Student: The target is an ester cyclase from Dyadobacter luticola.

Target sequence: MTPEENKKFMSNFVEEVINKKNINAVDELAAEDFLEHLPFPGQGPGREGLKFAINSMLTGFPDMHWTVDEQVAEGDTVVTRFSWTGTHDGDFMGIPPTNKKVETWGVVIDVVRDGLFAESRIIMDTMGLLQQLGVMG

Starting minibinder sequence: MSEDDRKAGLLAELFREMVVLSEAGLLSEEEIEDYFRVMAIILRQMDPDTREIMLDFLERKYPGFRDFVRRLREEVKR

The predicted pose of the binder on its target:
Amino acid sequence: MTPEENKKFMSNFVEEVINKKNINAVDELAAEDFLEHLPFPGQGPGREGLKFAINSMLTGFPDMHWTVDEQVAEGDTVVTRFSWTGTHDGDFMGIPPTNKKVETWGVVIDVVRDGLFAESRIIMDTMGLLQQLGVMG
Amino acid sequence: MSEDDRKAGLLAELFREMVVLSEAGLLSEEEIEDYFRVMAIILRQMDPDTREIMLDFLERKYPGFRDFVRRLREEVKR
């Protein structure tokens, strides 16, 4: 797909899977051998690992919402600057719910290959998130 | 805002974040290379004149990172 088509693919993934909570769409949108370069604790390989990671975030932050602020694409790679909001209403990464609201941002580097979400790597303000939760890392 | 203005804003935001975290001793070498990879992609998608303006700006604003900017300039040269 073209870089512009890859941008649209990734923004659609954010909307359908993350924002609309349609986790089962991962089966149609992600490669079976999906590669997460920075896996969550307990995340296994492939698209099943991707579902686990997204479910882990939604368990901690059931009202999580991502806004795509900017995208830059080159070849098969899409860089997405996103902001997100959520309320820490469930267990997240072993942290019991704090009921704190968070608002933060990140950048994700994604590879779209053969019309599927194939790879991901995230750069995010982890320290800022932990500070908002009242957990100083 | 133009498309290049938005890319310039993202580049500047990422560079500032990298500098702050690096000077605090909070980034590994691999994490710095992740920033480099993203910045190179952004720069390659800019018009060449805007790209050079941004590289000059970052080099002047962050003199402790001049070698990093030099690496970026070489990486995105056409």

Tutor: All structures and binding changes discussed here are computed predictions, not experimental observations.

Student: The first candidate is K7->Y. Binder K7 rests against target V72. What does tyrosine do there?

Tutor: The modelled interface improves. Y7 keeps the V72 contact, adds packing on target E70 and forms a hydrogen bond to the target's own K7. The ring probably covers this surface better than a flexible lysine. This candidate becomes the parent sequence.

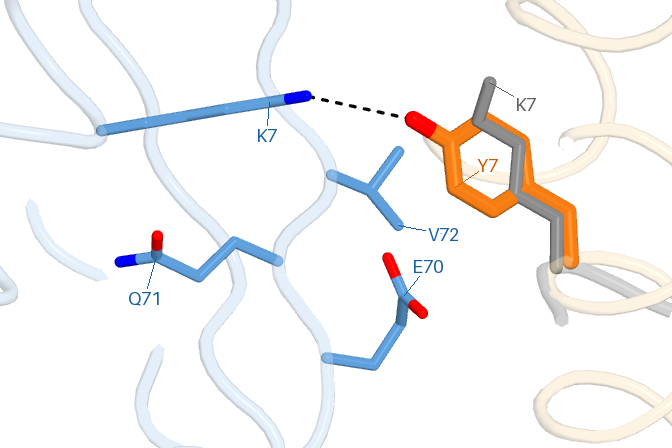
K7->Y beside target K7, E70, Q71 and V72, with the old side chain gray, the new one orange and target residues blue. The close-ups each come from a single predicted structure, whose polar contacts are dashed; a bond that most other predictions lack is treated as absent in the text.

Student: What about E17->H with M54->T? Binder E17 lies on target W105, close to D125, while M54 has no steady target contact.

Tutor: Together they improve the modelled interface, and both are carried forward. H17 still touches W105 and now packs against and hydrogen-bonds to D125. T54 makes no steady contact either. Removing repulsion between two acids is a plausible reason, though the mutations are not tested separately.

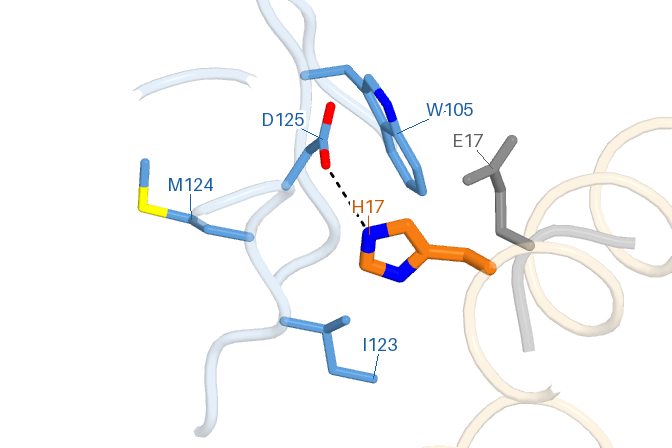
E17->H with target W105, I123, M124 and D125.

Student: Binder R44 packs against target E74 and forms a salt bridge with it. How does R44->H fare?

Tutor: The modelled interface deteriorates sharply, so R44 stays. H44 touches E74 and hydrogen-bonds to it, but the salt bridge goes, as does the hydrogen bond from binder Q45 to E74. A shorter, mostly neutral histidine seems a poor partner for this acid.

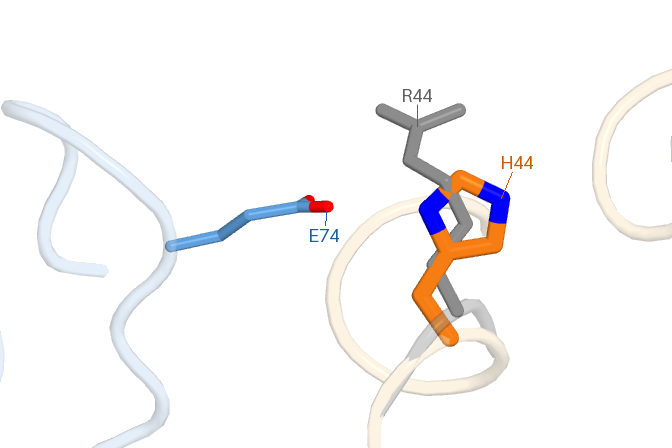
R44->H with target E74.

Student: Take R37->I with M46->L. Binder R37 touches target R121, another positive residue, and M46 sits in a loop without steady target contact.

Tutor: The modelled interface improves, and both join the parent sequence. I37 lies against R121, while L46 has no lasting contact. Binder D34 regains packing on R121, E30 reaches target L38, and Y7 hydrogen-bonds to the backbone of target Q71. Relief of charge repulsion is a likely explanation, but L46 may contribute.

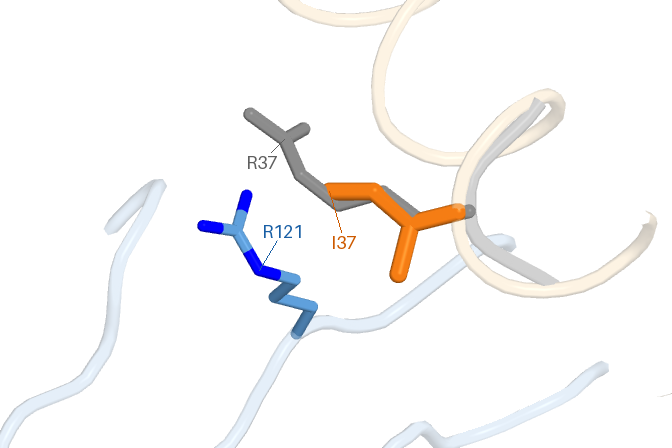
R37->I with target R121.

Student: And L14->I with Y35->K? Binder L14 contacts target W105 and V107, and Y35 leans on target I123.

Tutor: This pair brings a large deterioration in the modelled interface and is dropped. I14 keeps V107 but loses W105, and K35 only grazes I123. Binder L21, I37 and I41 also lose contacts. Poorer hydrophobic coverage at either mutated position could be responsible.

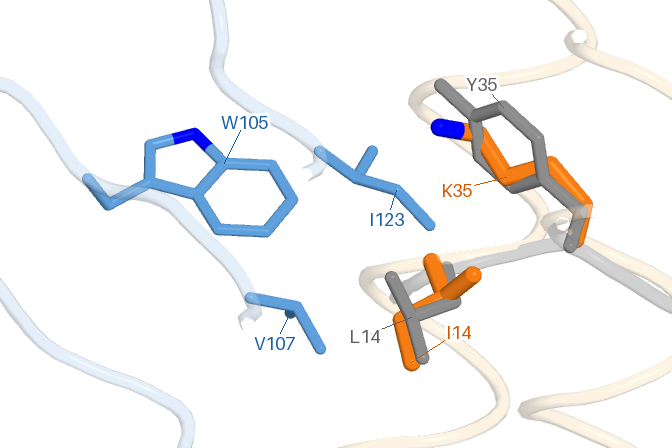
L14->I and Y35->K with target W105, V107 and I123.

Student: Another candidate combines Y7->K and Q45->K. Binder Y7 contacts target E70, V72 and the Q71 backbone. Binder Q45 touches V72 and hydrogen-bonds to target E74.

Tutor: The modelled interface deteriorates greatly, so the parent sequence stands. Binder K7 retains only V72, and K45 touches V72 and E74 without the hydrogen bond. Giving up the tyrosine probably hurts, as the first candidate suggests, but the share due to K45 is unknown.

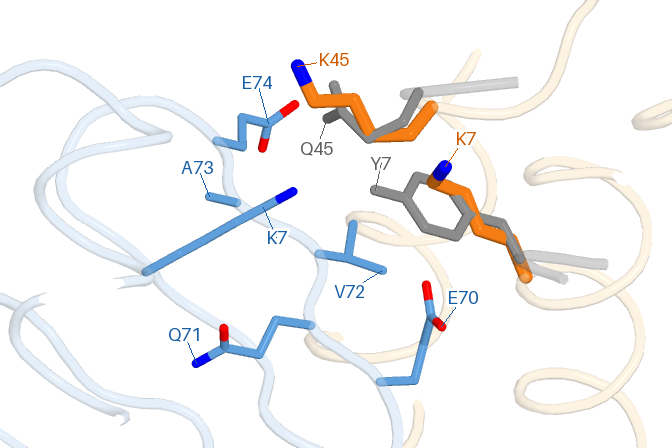
Q45->K and Y7->K with target K7 and E70 through E74.

Student: What happens with H17->S and D34->N? Binder H17 contacts target W105 and D125. Binder D34 touches target I123 and R121, forming a salt bridge with the latter.

Tutor: The modelled interface is about unchanged, and neither is adopted. S17 keeps only W105. N34 retains its packing and hydrogen-bonds to R121 and the backbone of target I122. Gains may offset losses, or position 17 may mainly need to avoid a negative charge.

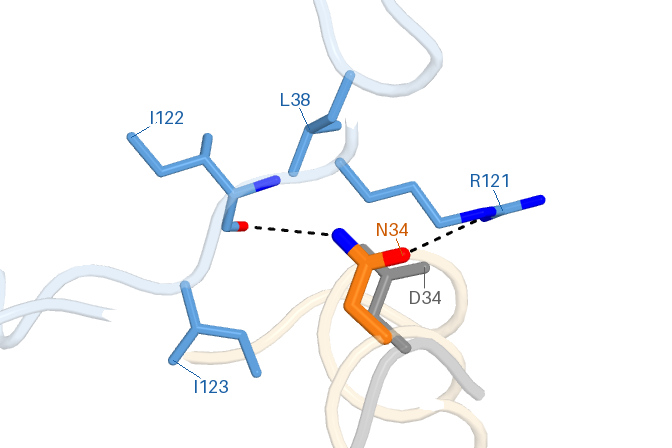
D34->N with target L38, R121, I122 and I123.

Student: Consider E13->A with Y35->F. Binder E13 forms a salt bridge with target R81 and touches W105, while Y35 sits on target I123.

Tutor: Here the modelled interface deteriorates severely, and both are discarded. A13 has no steady contact, whereas F35 still meets I123. Binder H17 also loses its hydrogen bond to target D125. The missing salt bridge is the natural suspect, although losing the tyrosine hydroxyl could matter too.

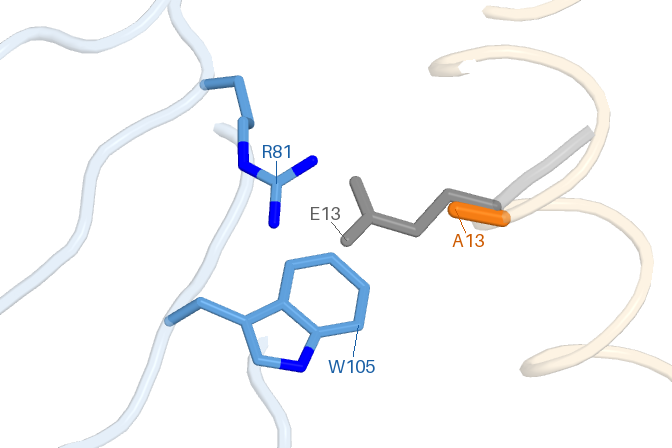
E13->A with target R81 and W105.

Student: How about R6->Y with H17->R? Binder R6 has a salt bridge to target E70, and H17 lies against target W105 and hydrogen-bonds to D125.

Tutor: The modelled interface deteriorates steeply, leaving the parent sequence in place. The binder cannot be placed reliably, so there are no new contacts to interpret. A lost charge pair or a poorly fitting arginine are only guesses.

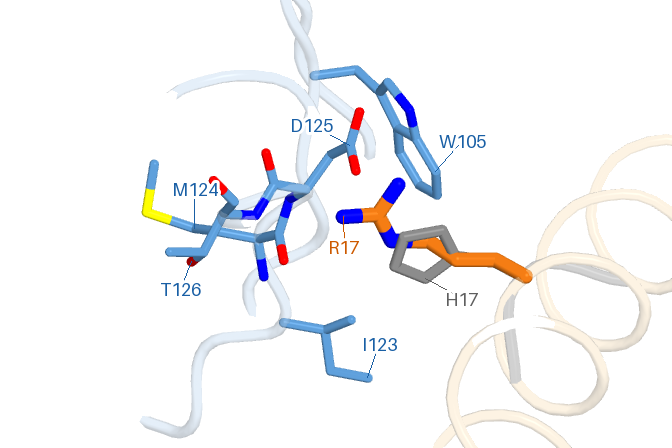
H17->R, with the candidate laid onto the parent sequence's pose, beside target W105 and I123 through T126.

Student: What does D34->A do alone? Binder D34 has that salt bridge to target R121 and packs against both R121 and I123.

Tutor: The modelled interface holds roughly level, and the parent sequence keeps D34. A34 touches both residues without the salt bridge, and binder E30 loses target L38. This charge pair appears dispensable, which also fits the asparagine candidate.

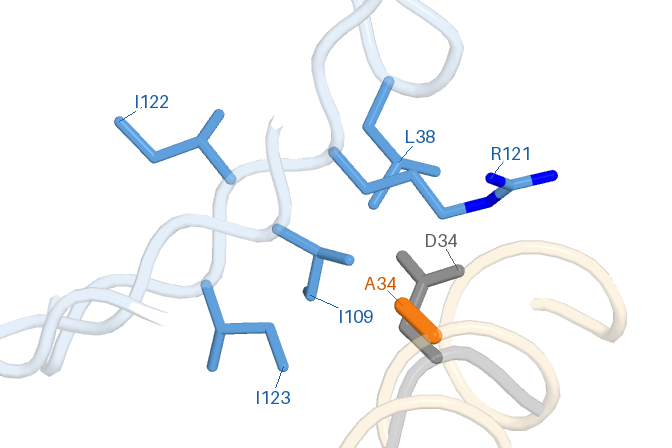
D34->A with target L38, I109, R121, I122 and I123.

Student: Binder I41 sits against target T77 and V79. What follows from I41->T?

Tutor: A large deterioration of the modelled interface, so I41 is retained. T41 touches target V79 and I109 but no longer T77. A smaller side chain with a hydroxyl probably suits this largely nonpolar patch less well.

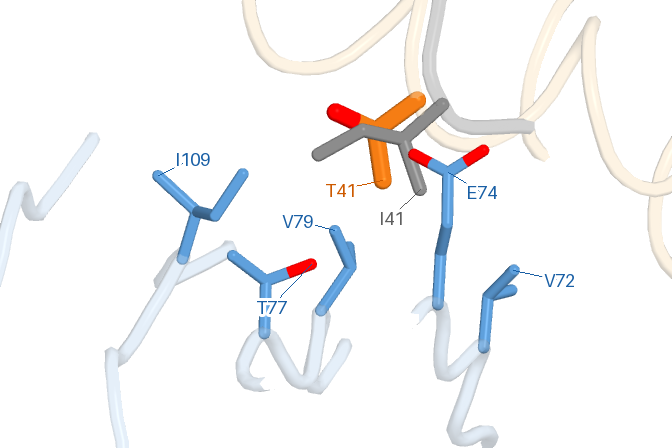
I41->T with target V72, E74, T77, V79 and I109.

Student: Binder V38 sits against target V79 and I109. What follows from V38->A?

Tutor: The modelled interface improves, and A38 enters the parent sequence. It touches only I109, but binder L14 now reaches target I123, and binder I37 reaches I109. The smaller side chain may let its neighbours settle closer to the target's strands.

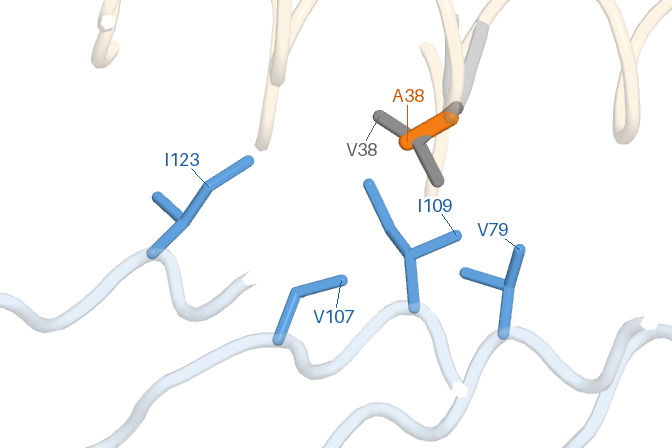
V38->A with target V79, V107, I109 and I123.

Student: Now L14->N with L21->F. Binder L14 contacts target V107 and I123, and L21 touches target M127.

Tutor: With these, the modelled interface deteriorates heavily, and neither is kept. N14 scarcely reaches V107, while F21 meets target D125 and M127. Putting a polar amide on a hydrophobic patch is the likelier cause, but the bulkier F21 cannot be cleared.

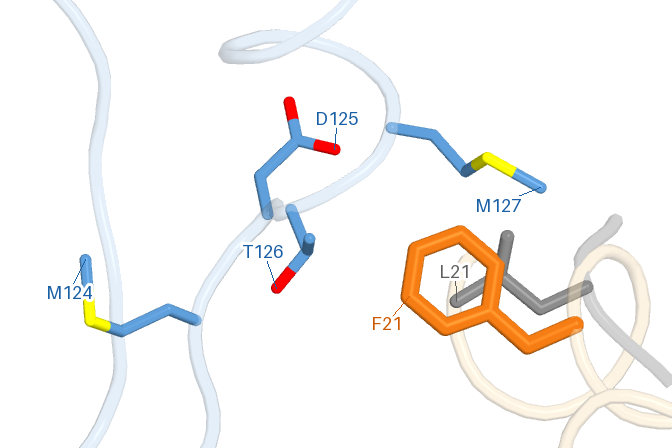
L21->F with target M124, D125, T126 and M127.

Student: What of Y7->H with L14->V? Binder Y7 covers target E70 and V72 and bonds to the Q71 backbone, while L14 spans target V107 and I123.

Tutor: The modelled interface deteriorates, and the parent sequence is unchanged. H7 keeps the packing and hydrogen-bonds to E70 instead of Q71. V14 only brushes V107. Valine may be too short, although every mutation at position 14 comes with a second change.

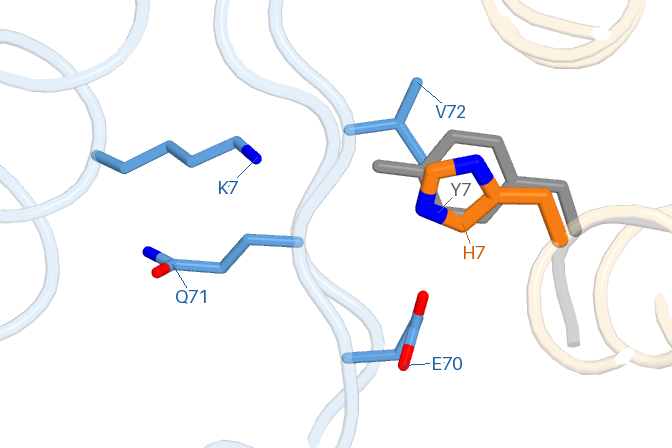
Y7->H with target K7, E70, Q71 and V72.

Student: Binder L10 rests on target R81. How does L10->A turn out?

Tutor: The modelled interface deteriorates drastically, so L10 stays. No dependable bound arrangement emerges, and the contacts therefore cannot explain the result. Leucine's bulk may help seat the first helix on the target.

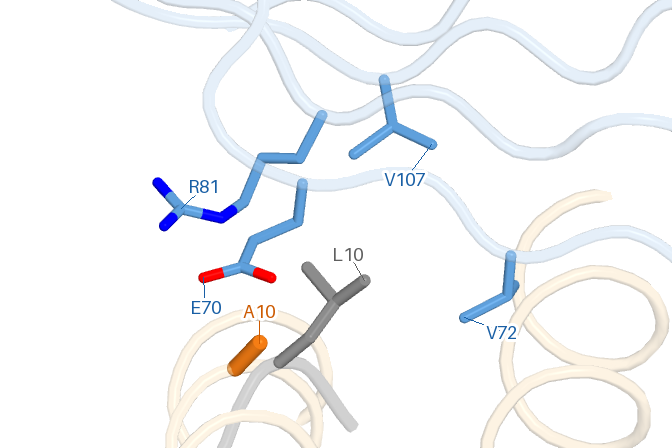
L10->A with target E70, V72, R81 and V107.

Student: And A38->L with Q45->N? Binder A38 touches target I109, while Q45 touches target V72 and hydrogen-bonds to E74.

Tutor: The modelled interface deteriorates strongly, and the pair is rejected. Binder L38 reaches target V79, V107 and I109, but binder L14 and D34 both lose target I123. N45 keeps V72 without the E74 bond. Leucine may prop the surfaces apart, consistent with the gain from alanine, though shortening Q45 could also be costly.

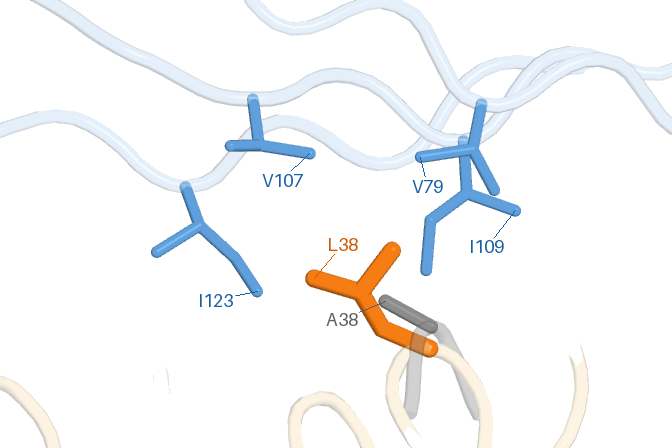
A38->L with target V79, V107, I109 and I123.

Student: Which design is best overall?

Tutor: The one carrying K7->Y, E17->H, R37->I, V38->A, M46->L and M54->T. Its modelled interface is confidently predicted and greatly improved over the start.

Final sequence: MSEDDRYAGLLAELFRHMVVLSEAGLLSEEEIEDYFIAMAIILRQLDPDTREITLDFLERKYPGFRDFVRRLREEVKR

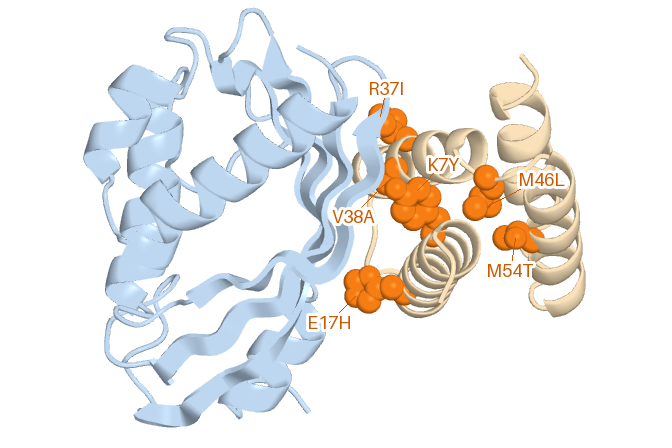
The whole final complex, with the target pale blue, the binder pale orange and side chains that differ from the start as orange spheres.

Student: So what does this target want from a binder?

Tutor: The predictions favor two helices laying nonpolar side chains across the target's strands. Binder L10 lies on target R81, L14 on V107 and I123, and I41 on T77 and V79. Single mutations support keeping bulk at positions 10 and 41, whereas position 38 does better with a small alanine facing target I109. Tyrosine is favored at position 7, over target E70 and V72.

Around that core, the predictions favor binder R44 paired with target E74. Paired mutations give less direct support for keeping binder R6 opposite target E70, E13 opposite R81, Y35 on I123 and Q45 bonded to E74. The salt bridge from binder D34 seems optional.

They appear to disfavor like charges, namely an acid at binder position 17 near target D125 or a base at 37 near target R121, where histidine and isoleucine respectively serve well. They also argue against shrinking L10, making I41 polar and, less certainly, replacing L14 or putting a large side chain at position 38.